# Side-chain preferences of a minibinder against a Sphingomonas ester cyclase

## The starting interface

The starting design is a 63-residue minibinder that lays two strands, a loop and a helix against an ester cyclase from an unclassified Sphingomonas. Nothing here has been made or assayed; all structures and binding effects are computed.

Target sequence: MYERLFNQADASVLEKYVSEDFVYRNPMQDTRGRQQIIDLVAAQREAFTDFRQNVDEVVIDKEAPSMAVSWTVTGTHDKPFFGFPPSGKPIRFSGITLFLWKDGQAVAAWGFSNMHEILGGG

Starting binder: SERLYLRLERSDGRILTAEIDKQAKERFKRLLAEFLKASGGKEAIIEQERDGRIVRERVRPAR

Computed backbone of the complex, before any changes:
């Protein structure tokens, strides 16, 4: 559940919903395994004050065993994040993450967002 | 003033839209094609808005 993982920093949900060999892909890099997800959540909470990631919509496709999640992130960018210097300003960026499921767990995900334009453009 | 959007239609007819980083357009197209292949999807749309004009590109599953 997104709330438990991202907003409460509760990594225990990963054992339930995310496979051990999970791979997350975005334009910048591939993130592999549960520990790298934990590290990402920690980096987000370090870089942003009042960090929230809110789920806007979830669409499940049982025939393709996939899930699409649209989400919005809010917070204040106070410390460096993935090489972006902090603006010190409130930020809002959003995206869609596409998940592939196997045996009740996510085995892959693909991320699509405007994060770099928001963090890099102010 | 250019903006780039992902437009994704799910099998139940719902459409999800998100603004995505325009400087990574070709990388996003590759990722989307990989997802379509892995999920058995048929296509998705990348929508580019420039000065009020809209151009839509179809992305097909990767080979």
């Amino acid at each position: 559940m997104y709330e438990r993982l991202f907003n409460q920093a509760d990594a225990s949900v990963l054992e339930k919903y995310v496979s051990e060999d999970f791979v997350y892909r975005n334009p910048m890099q591939d993130t592999r395994g549960r520990q790298q997800i934990i590290d990402l959540v920690a980096a987000q909470r370090e870089a942003f004050t009042d960090f929230r990631q809110n789920v806007d919509e979830v669409v499940i496709d049982k025939e393709a065993p996939s899930m699409a999640v649209s989400w919005t992130v809010t917070g204040t960018h106070d410390k460096p994040f993935f090489g972006f210097p902090p603006s010190g300003k409130p930020i809002r960026f959003s995206g869609i993450t596409l998940f592939l499921w196997k045996d009740g767990q996510a085995v892959a995900a693909w991320g699509f967002s405007n994060m770099h334009e928001i963090l890099g453009g102010g | 003033s250019e903006r780039l959007y992902l437009r994704l239609e799910r099998s139940d007819g719902r459409i999800l839209t998100a603004e995505i980083d325009k400087q990574a357009k070709e990388r996003f197209k590759r990722l989307l094609a990989e997802f379509l292949k892995a999920s058995g999807g048929k296509e998705a749309i990348i929508e580019q808005e420039r000065d009020g004009r809209i151009v839509r590109e179809r992305v097909r599953p990767a080979r």

The binder's strands cover target Val59, Ala68, Ile96 and Leu98, with salt bridges to target Glu57 and Asp61 alongside. The loop after the second strand follows target Ser113 to Glu117, and the helix rests on target Pro27, Trp110 and Phe112. Each mutant is compared with the parent sequence, the best design so far, and its mutations carry forward only if it ranks better.

## The loop, helix and strands

With tyrosine in place of Ala24, the binder is predicted to bind better. Alanine at this loop position touches only target Pro27, whereas tyrosine also reaches target Met28 and His116. The wider packing probably outweighs the loss of a salt bridge between binder Arg10 and target Asp61. Tyr24 is kept.

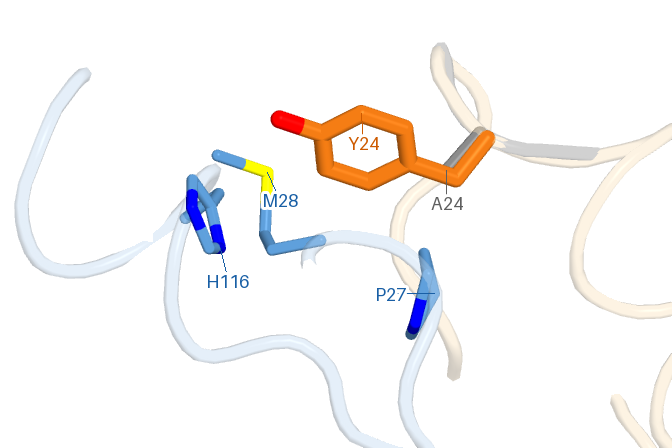
Tyrosine (orange) in place of Ala24 (gray), with target Pro27, Met28 and His116 (blue). Throughout, dashed lines are the polar contacts of just the one model drawn; only those that persist from model to model count as bonds in the text.

Valine in place of Ile15, together with tyrosine in place of Phe28, gives a predicted gain. Strand position 15 has no lasting target contact in either form. In the helix, Tyr28 preserves the packing against target Pro27 and Phe112 and adds a hydrogen bond to the backbone of target Ser113. This mutant does not separate the two mutations, and both carry forward.

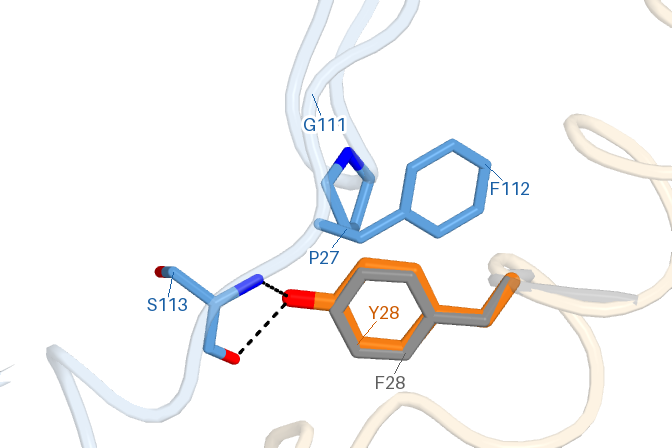
Tyrosine in place of Phe28, with target Pro27, Phe112 and Ser113.

A mutant with phenylalanine in place of Arg10 and glutamate in place of Lys22 ranks worse. On the first strand, Phe10 adds contact with target Ala68 but gives up the hydrogen bond to target Ser66. In the loop, Glu22 loses lysine's salt bridge and backbone hydrogen bond to target Glu117, plausibly because the like charges repel.

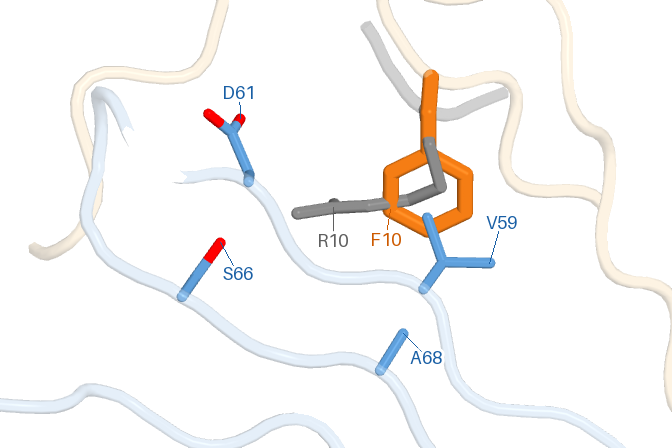
Phenylalanine in place of Arg10, with target Val59, Asp61, Ser66 and Ala68.

For asparagine in place of Asp12 and serine in place of Ala18, the predicted effect is positive. Local contacts do not explain it: loop residue 12 still only grazes target Val59, and strand residue 18 still lies against target Gly95 and Ile96. Elsewhere, binder Glu34 gains a hydrogen bond to target Trp110. Both mutations join the parent sequence.

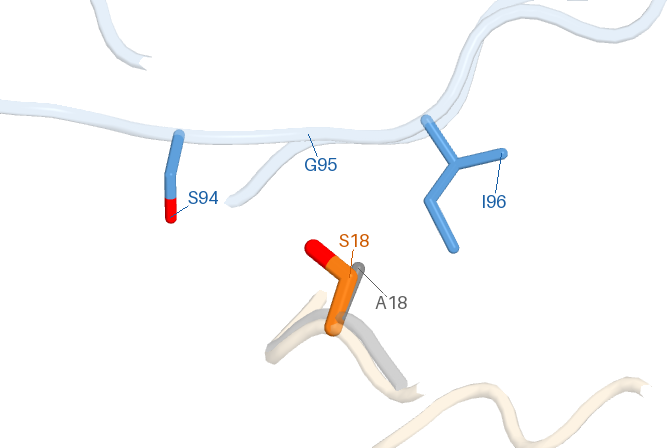
Serine in place of Ala18, with target Ser94, Gly95 and Ile96.

## Around target Pro27 and Phe112 to Glu117

Phenylalanine in place of Ile20, combined with lysine in place of Arg27, brings a large predicted loss. In the helix, lysine reproduces arginine's contacts with target Pro27. In the loop, Phe20 stays on target Ser113 but leaves target Phe112, suggesting that a flat ring fits here less well than a branched chain, although neither mutation is isolated.

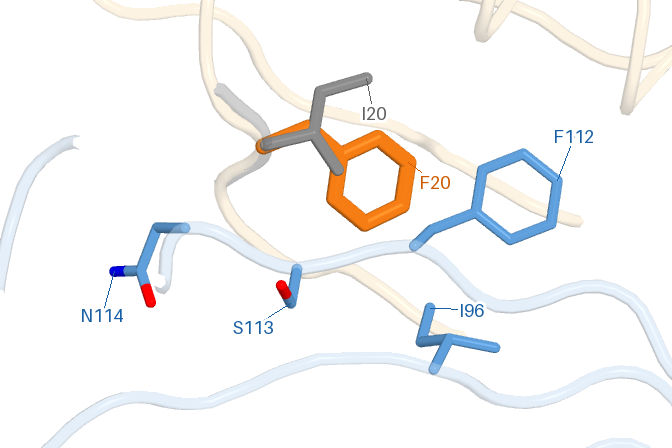
Phenylalanine in place of Ile20, with target Ile96, Phe112 and Ser113.

With histidine in place of Asp21, the binder is predicted to bind far worse. This loop aspartate pairs backbone to backbone with target Ser113 and hydrogen-bonds to the main chain of target Met115, His116 and Glu117. Histidine still touches the last two but makes none of these bonds. A compact carboxylate seems well suited to this run of backbone amides.

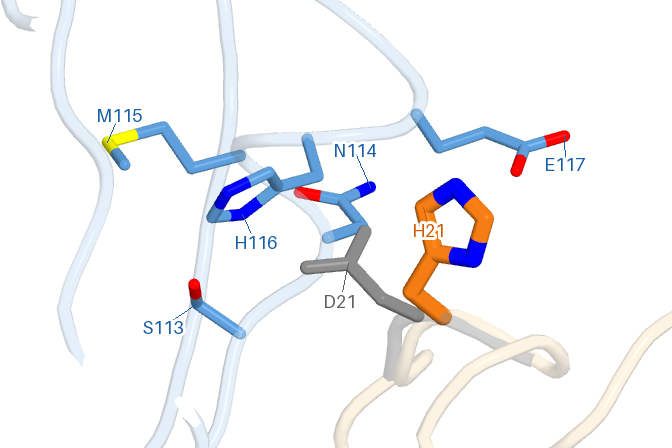
Histidine in place of Asp21, with target Ser113 to Glu117.

Methionine in place of Tyr24 has a negative predicted effect. It retains contact with target Pro27 and His116 but not with target Met28, so the flexible chain probably covers this patch less fully than the broad ring.

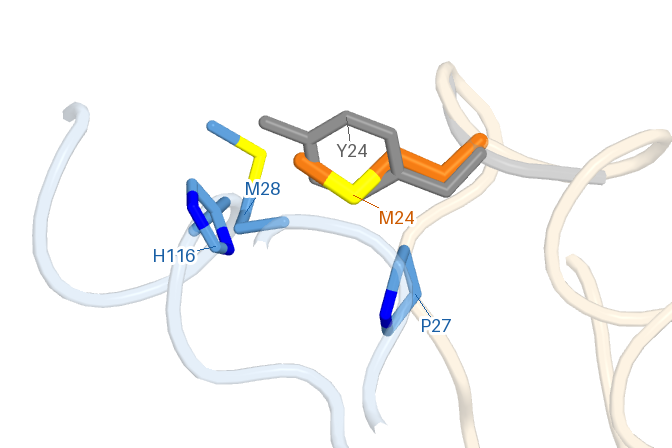
Methionine in place of Tyr24, with target Pro27, Met28 and His116.

Returning to alanine in place of Tyr24 and phenylalanine in place of Tyr28 gives a mutant that ranks far worse. Both residues now touch only target Phe112. Their packing on target Pro27, Met28 and His116 is gone, as is the Tyr28 bond to target Ser113, consistent with the tyrosines securing the junction of loop and helix.

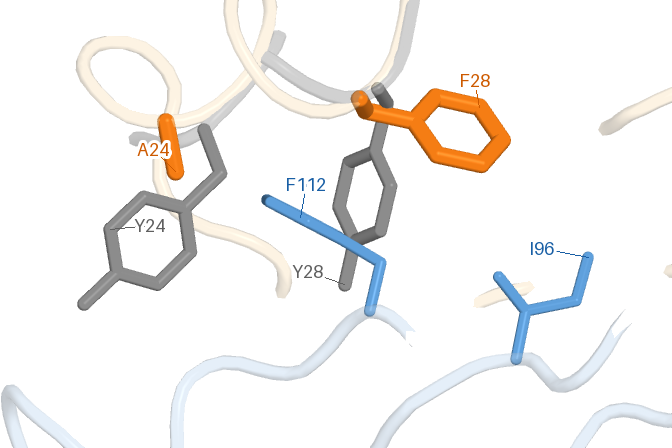
Alanine in place of Tyr24 and phenylalanine in place of Tyr28 near target Ile96 and Phe112, with the old binder overlaid on the new pose.

Isoleucine in place of Tyr28 yields a predicted loss. It still meets target Pro27 and Phe112 but has no hydroxyl to offer target Ser113, with which binder Ile20 also loses contact. Hydrophobic packing alone appears not to replace tyrosine.

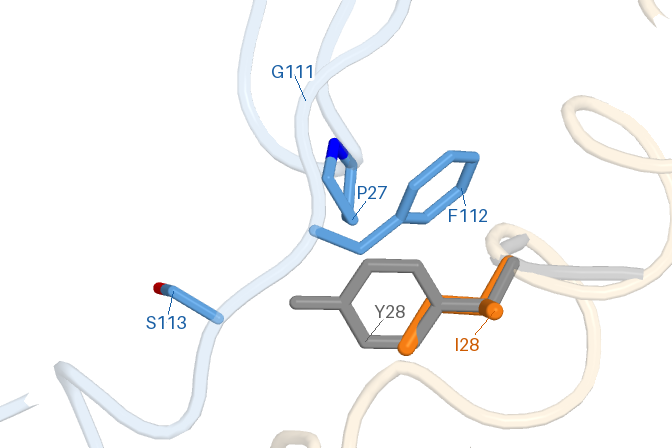
Isoleucine in place of Tyr28, with target Pro27, Phe112 and Ser113.

The predicted effect of phenylalanine in place of Leu6 and tyrosine in place of Glu19 is strongly negative. Both strand residues gain contacts, Phe6 with target Ile96 and Tyr19 with target Glu117. However, hydrogen bonding between position 19 and target Asn114 is reduced, and binder Ser18 leaves target Gly95. The bulkier pair may disturb how the second strand sits.

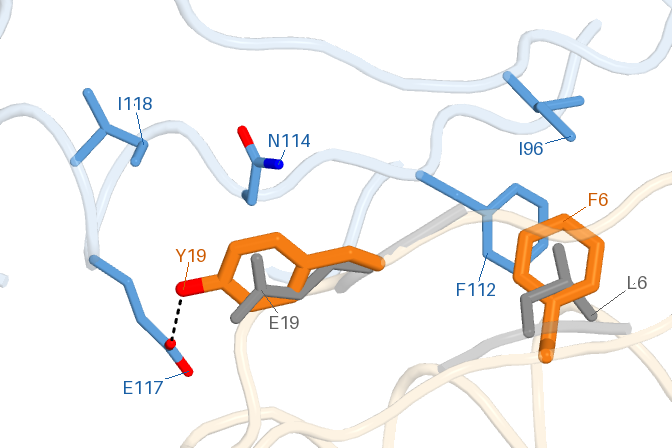
Phenylalanine in place of Leu6 and tyrosine in place of Glu19, with target Ile96, Phe112, Asn114 and Glu117.

## The helix face

Tyrosine in place of Gln23, paired with methionine in place of Phe35, ranks worse. Tyr23 settles against target Glu117, which the loop glutamine only brushes. Met35 keeps target Leu98 and Trp110 and trades target Ser66 for Phe112, while binder Glu34 loses its bond to target Trp110. The phenyl ring may seat the helix better, but either mutation could be responsible.

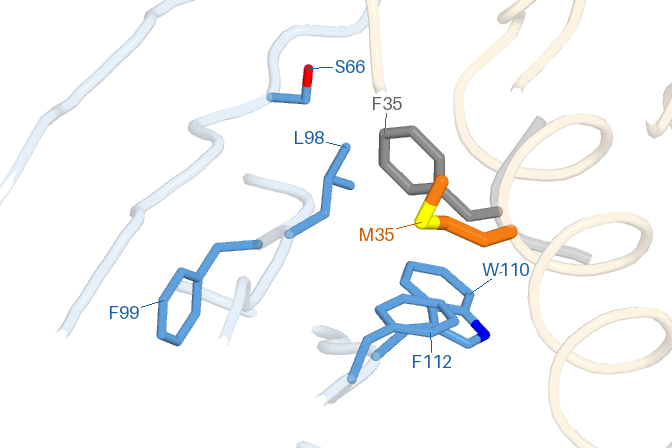
Methionine in place of Phe35, with target Ser66, Leu98, Trp110 and Phe112.

With phenylalanine in place of Tyr28 as its only mutation, the binder is predicted to bind worse. The ring still lies against target Pro27 and Phe112, but the hydrogen bond to target Ser113 disappears. Because only the hydroxyl is removed, this bond is the likely source of tyrosine's advantage.

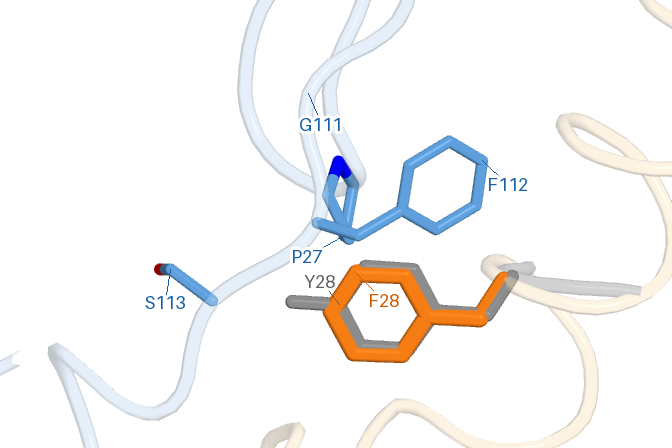
Phenylalanine in place of Tyr28, with target Pro27, Phe112 and Ser113.

Arginine in place of Glu34 and methionine in place of Phe35 produce a large predicted loss. The binder adopts a different pose, with Arg34 against target Asp61 and Met35 on target Ala68 to Ser70 and Ile96. Neither retains its predecessor's contact with target Trp110, which may help hold the helix in position.

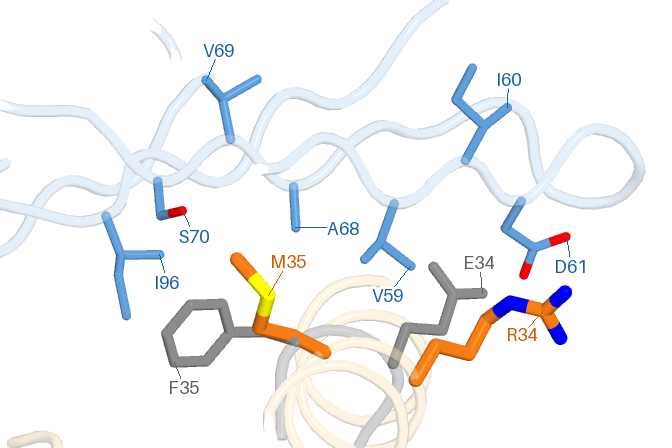
Arginine in place of Glu34 and methionine in place of Phe35 near target Asp61, Ala68 and Ile96, with the old binder overlaid on the new pose.

A mutant carrying methionine in place of both Tyr28 and Phe35 ranks far worse. It cannot be placed reliably on the target, so its contacts are unknown. Removing the rings that rest on target Phe112 and Trp110 plausibly leaves the helix without a well-defined fit.

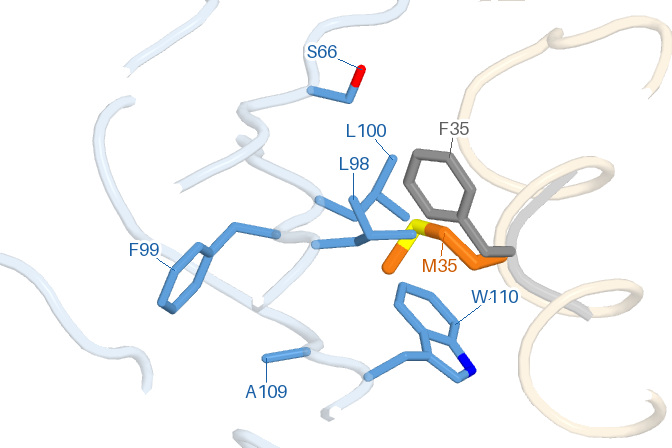
Methionine in place of Phe35 near target Ser66, Leu98 and Trp110, with the mutant overlaid on the earlier pose.

## Around target Glu117, Glu57 and Val59

Arginine in place of Asp21 has a strongly negative predicted effect. It touches target His116 and Glu117 without any of aspartate's hydrogen bonds, and binder Lys22 loses its salt bridge to target Glu117. Although a positive charge might seem to suit that glutamate, bonding to the backbone appears to matter more.

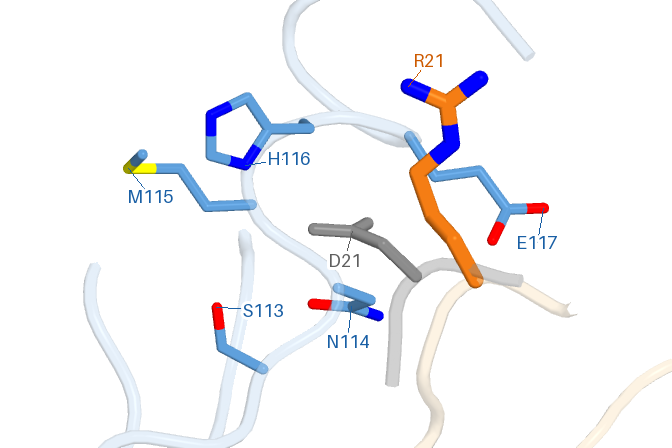
Arginine in place of Asp21, with target Ser113 to Glu117.

With glutamine in place of Arg14 and alanine in place of Leu32, the binder is predicted to bind worse. On the second strand, the salt bridge to target Glu57 becomes a hydrogen bond. In the helix, alanine still meets target Phe112 but offers less hydrophobic surface. Either change could account for the result.

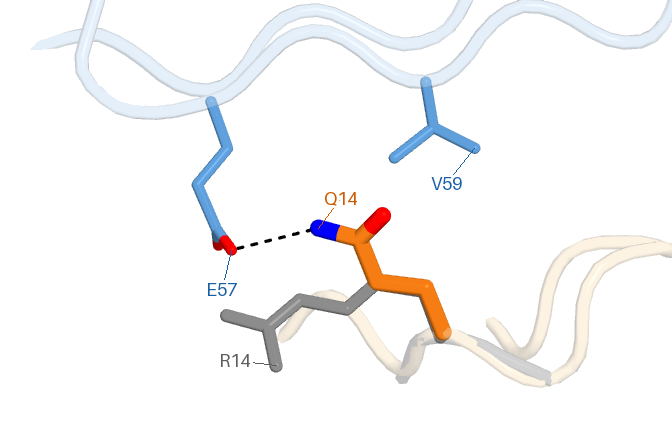
Glutamine in place of Arg14, with target Glu57 and Val59.

Valine in place of Leu16 leaves predicted binding essentially unchanged. This strand position keeps target Val59 and Ala68 and exchanges target Glu57 for Ile96, so it seems to accept either aliphatic shape. The parent sequence retains leucine.

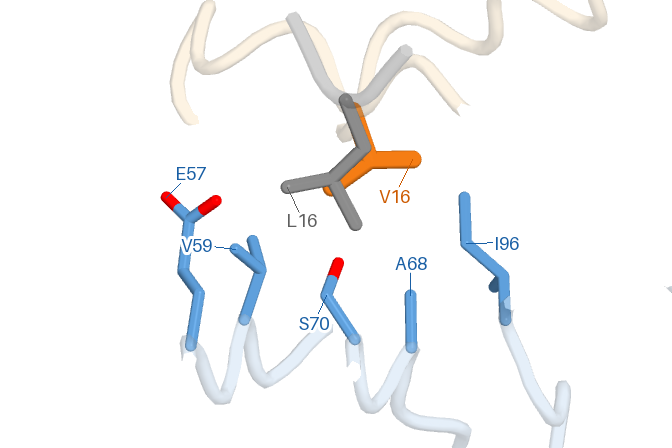
Valine in place of Leu16, with target Glu57, Val59, Ala68 and Ile96.

Glutamate in place of Asp21, together with arginine in place of Tyr24, gives a large predicted loss. Glu21 keeps hydrogen bonds to target Ser113 and His116 but loses those to the backbone of target Met115 and Glu117, perhaps because it is too long. Arg24 loses contact with target His116, so both mutations may contribute.

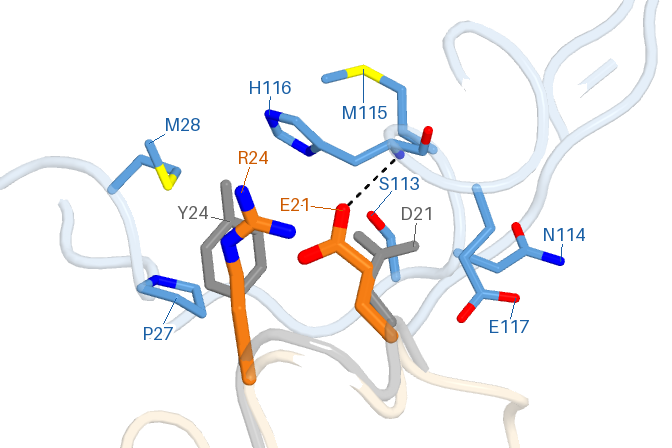
Glutamate in place of Asp21 and arginine in place of Tyr24, with target Pro27, Met28 and Ser113 to Glu117.

The mutant with aspartate in place of Lys22 and lysine in place of Ala38 ranks far worse. The binder sits differently: Asp22 lacks lysine's hold on target Glu117, and helix residue 38 moves from target Trp110 to Val59. Charge repulsion in the loop and crowding at the helix are both possible causes.

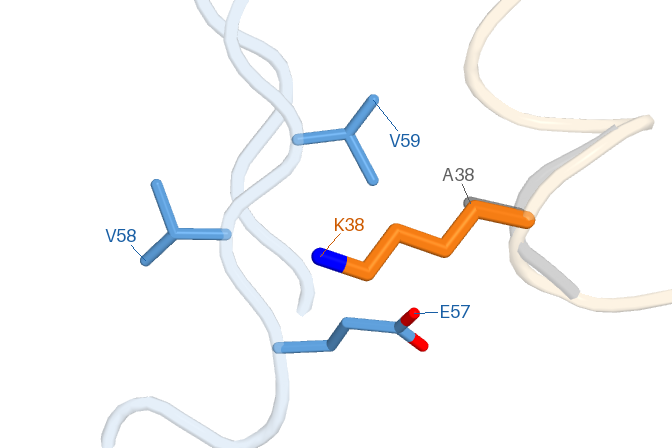
Lysine in place of Ala38 near target Glu57 to Val59, with the old binder overlaid on the new pose.

## The interface as a whole

The best design carries Asn12, Val15, Ser18, Tyr24 and Tyr28. It is predicted to bind far better than the starting design, and its interface is modelled with confidence.

Final binder: SERLYLRLERSNGRVLTSEIDKQYKERYKRLLAEFLKASGGKEAIIEQERDGRIVRERVRPAR

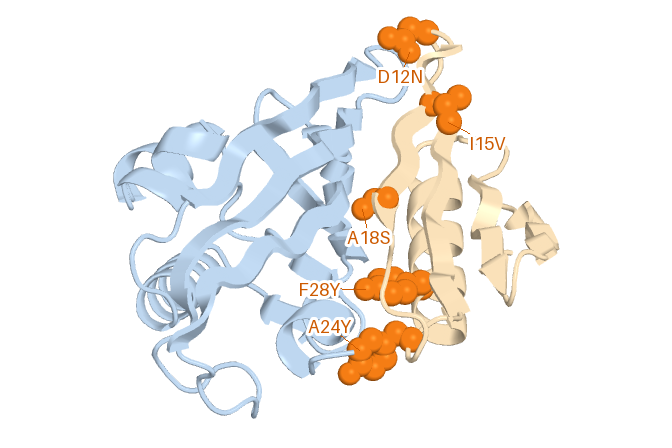
The final complex, with the target pale blue, the binder pale orange and side chains that differ from the start as orange spheres.

The predictions favor a binder that hydrogen-bonds to the target backbone from Ser113 to Glu117 while covering the neighboring hydrophobic surface. The clearest preferences, each supported by single mutations, are for aspartate at binder position 21, a broad tyrosine ring at 24 spanning target Pro27, Met28 and His116, and tyrosine at 28, whose hydroxyl reaches target Ser113. Binder position 16 accepts leucine or valine.

Paired mutations suggest, less firmly, keeping binder Ile20 and Leu32 against target Phe112, and binder Glu19 along target Asn114. They also favor an acid at binder position 34, an aromatic ring at 35 and a small residue at 38, all beside target Trp110, and positive charges at binder positions 14 and 22, facing target Glu57 and Glu117.

In the binder, the predictions argue against histidine or arginine at 21, methionine at 24 and loss of the hydroxyl at 28. Acidic residues at 22, methionine at 35 and aromatic rings at 6, 10, 19 and 20 also warrant caution, although each appears only alongside another mutation.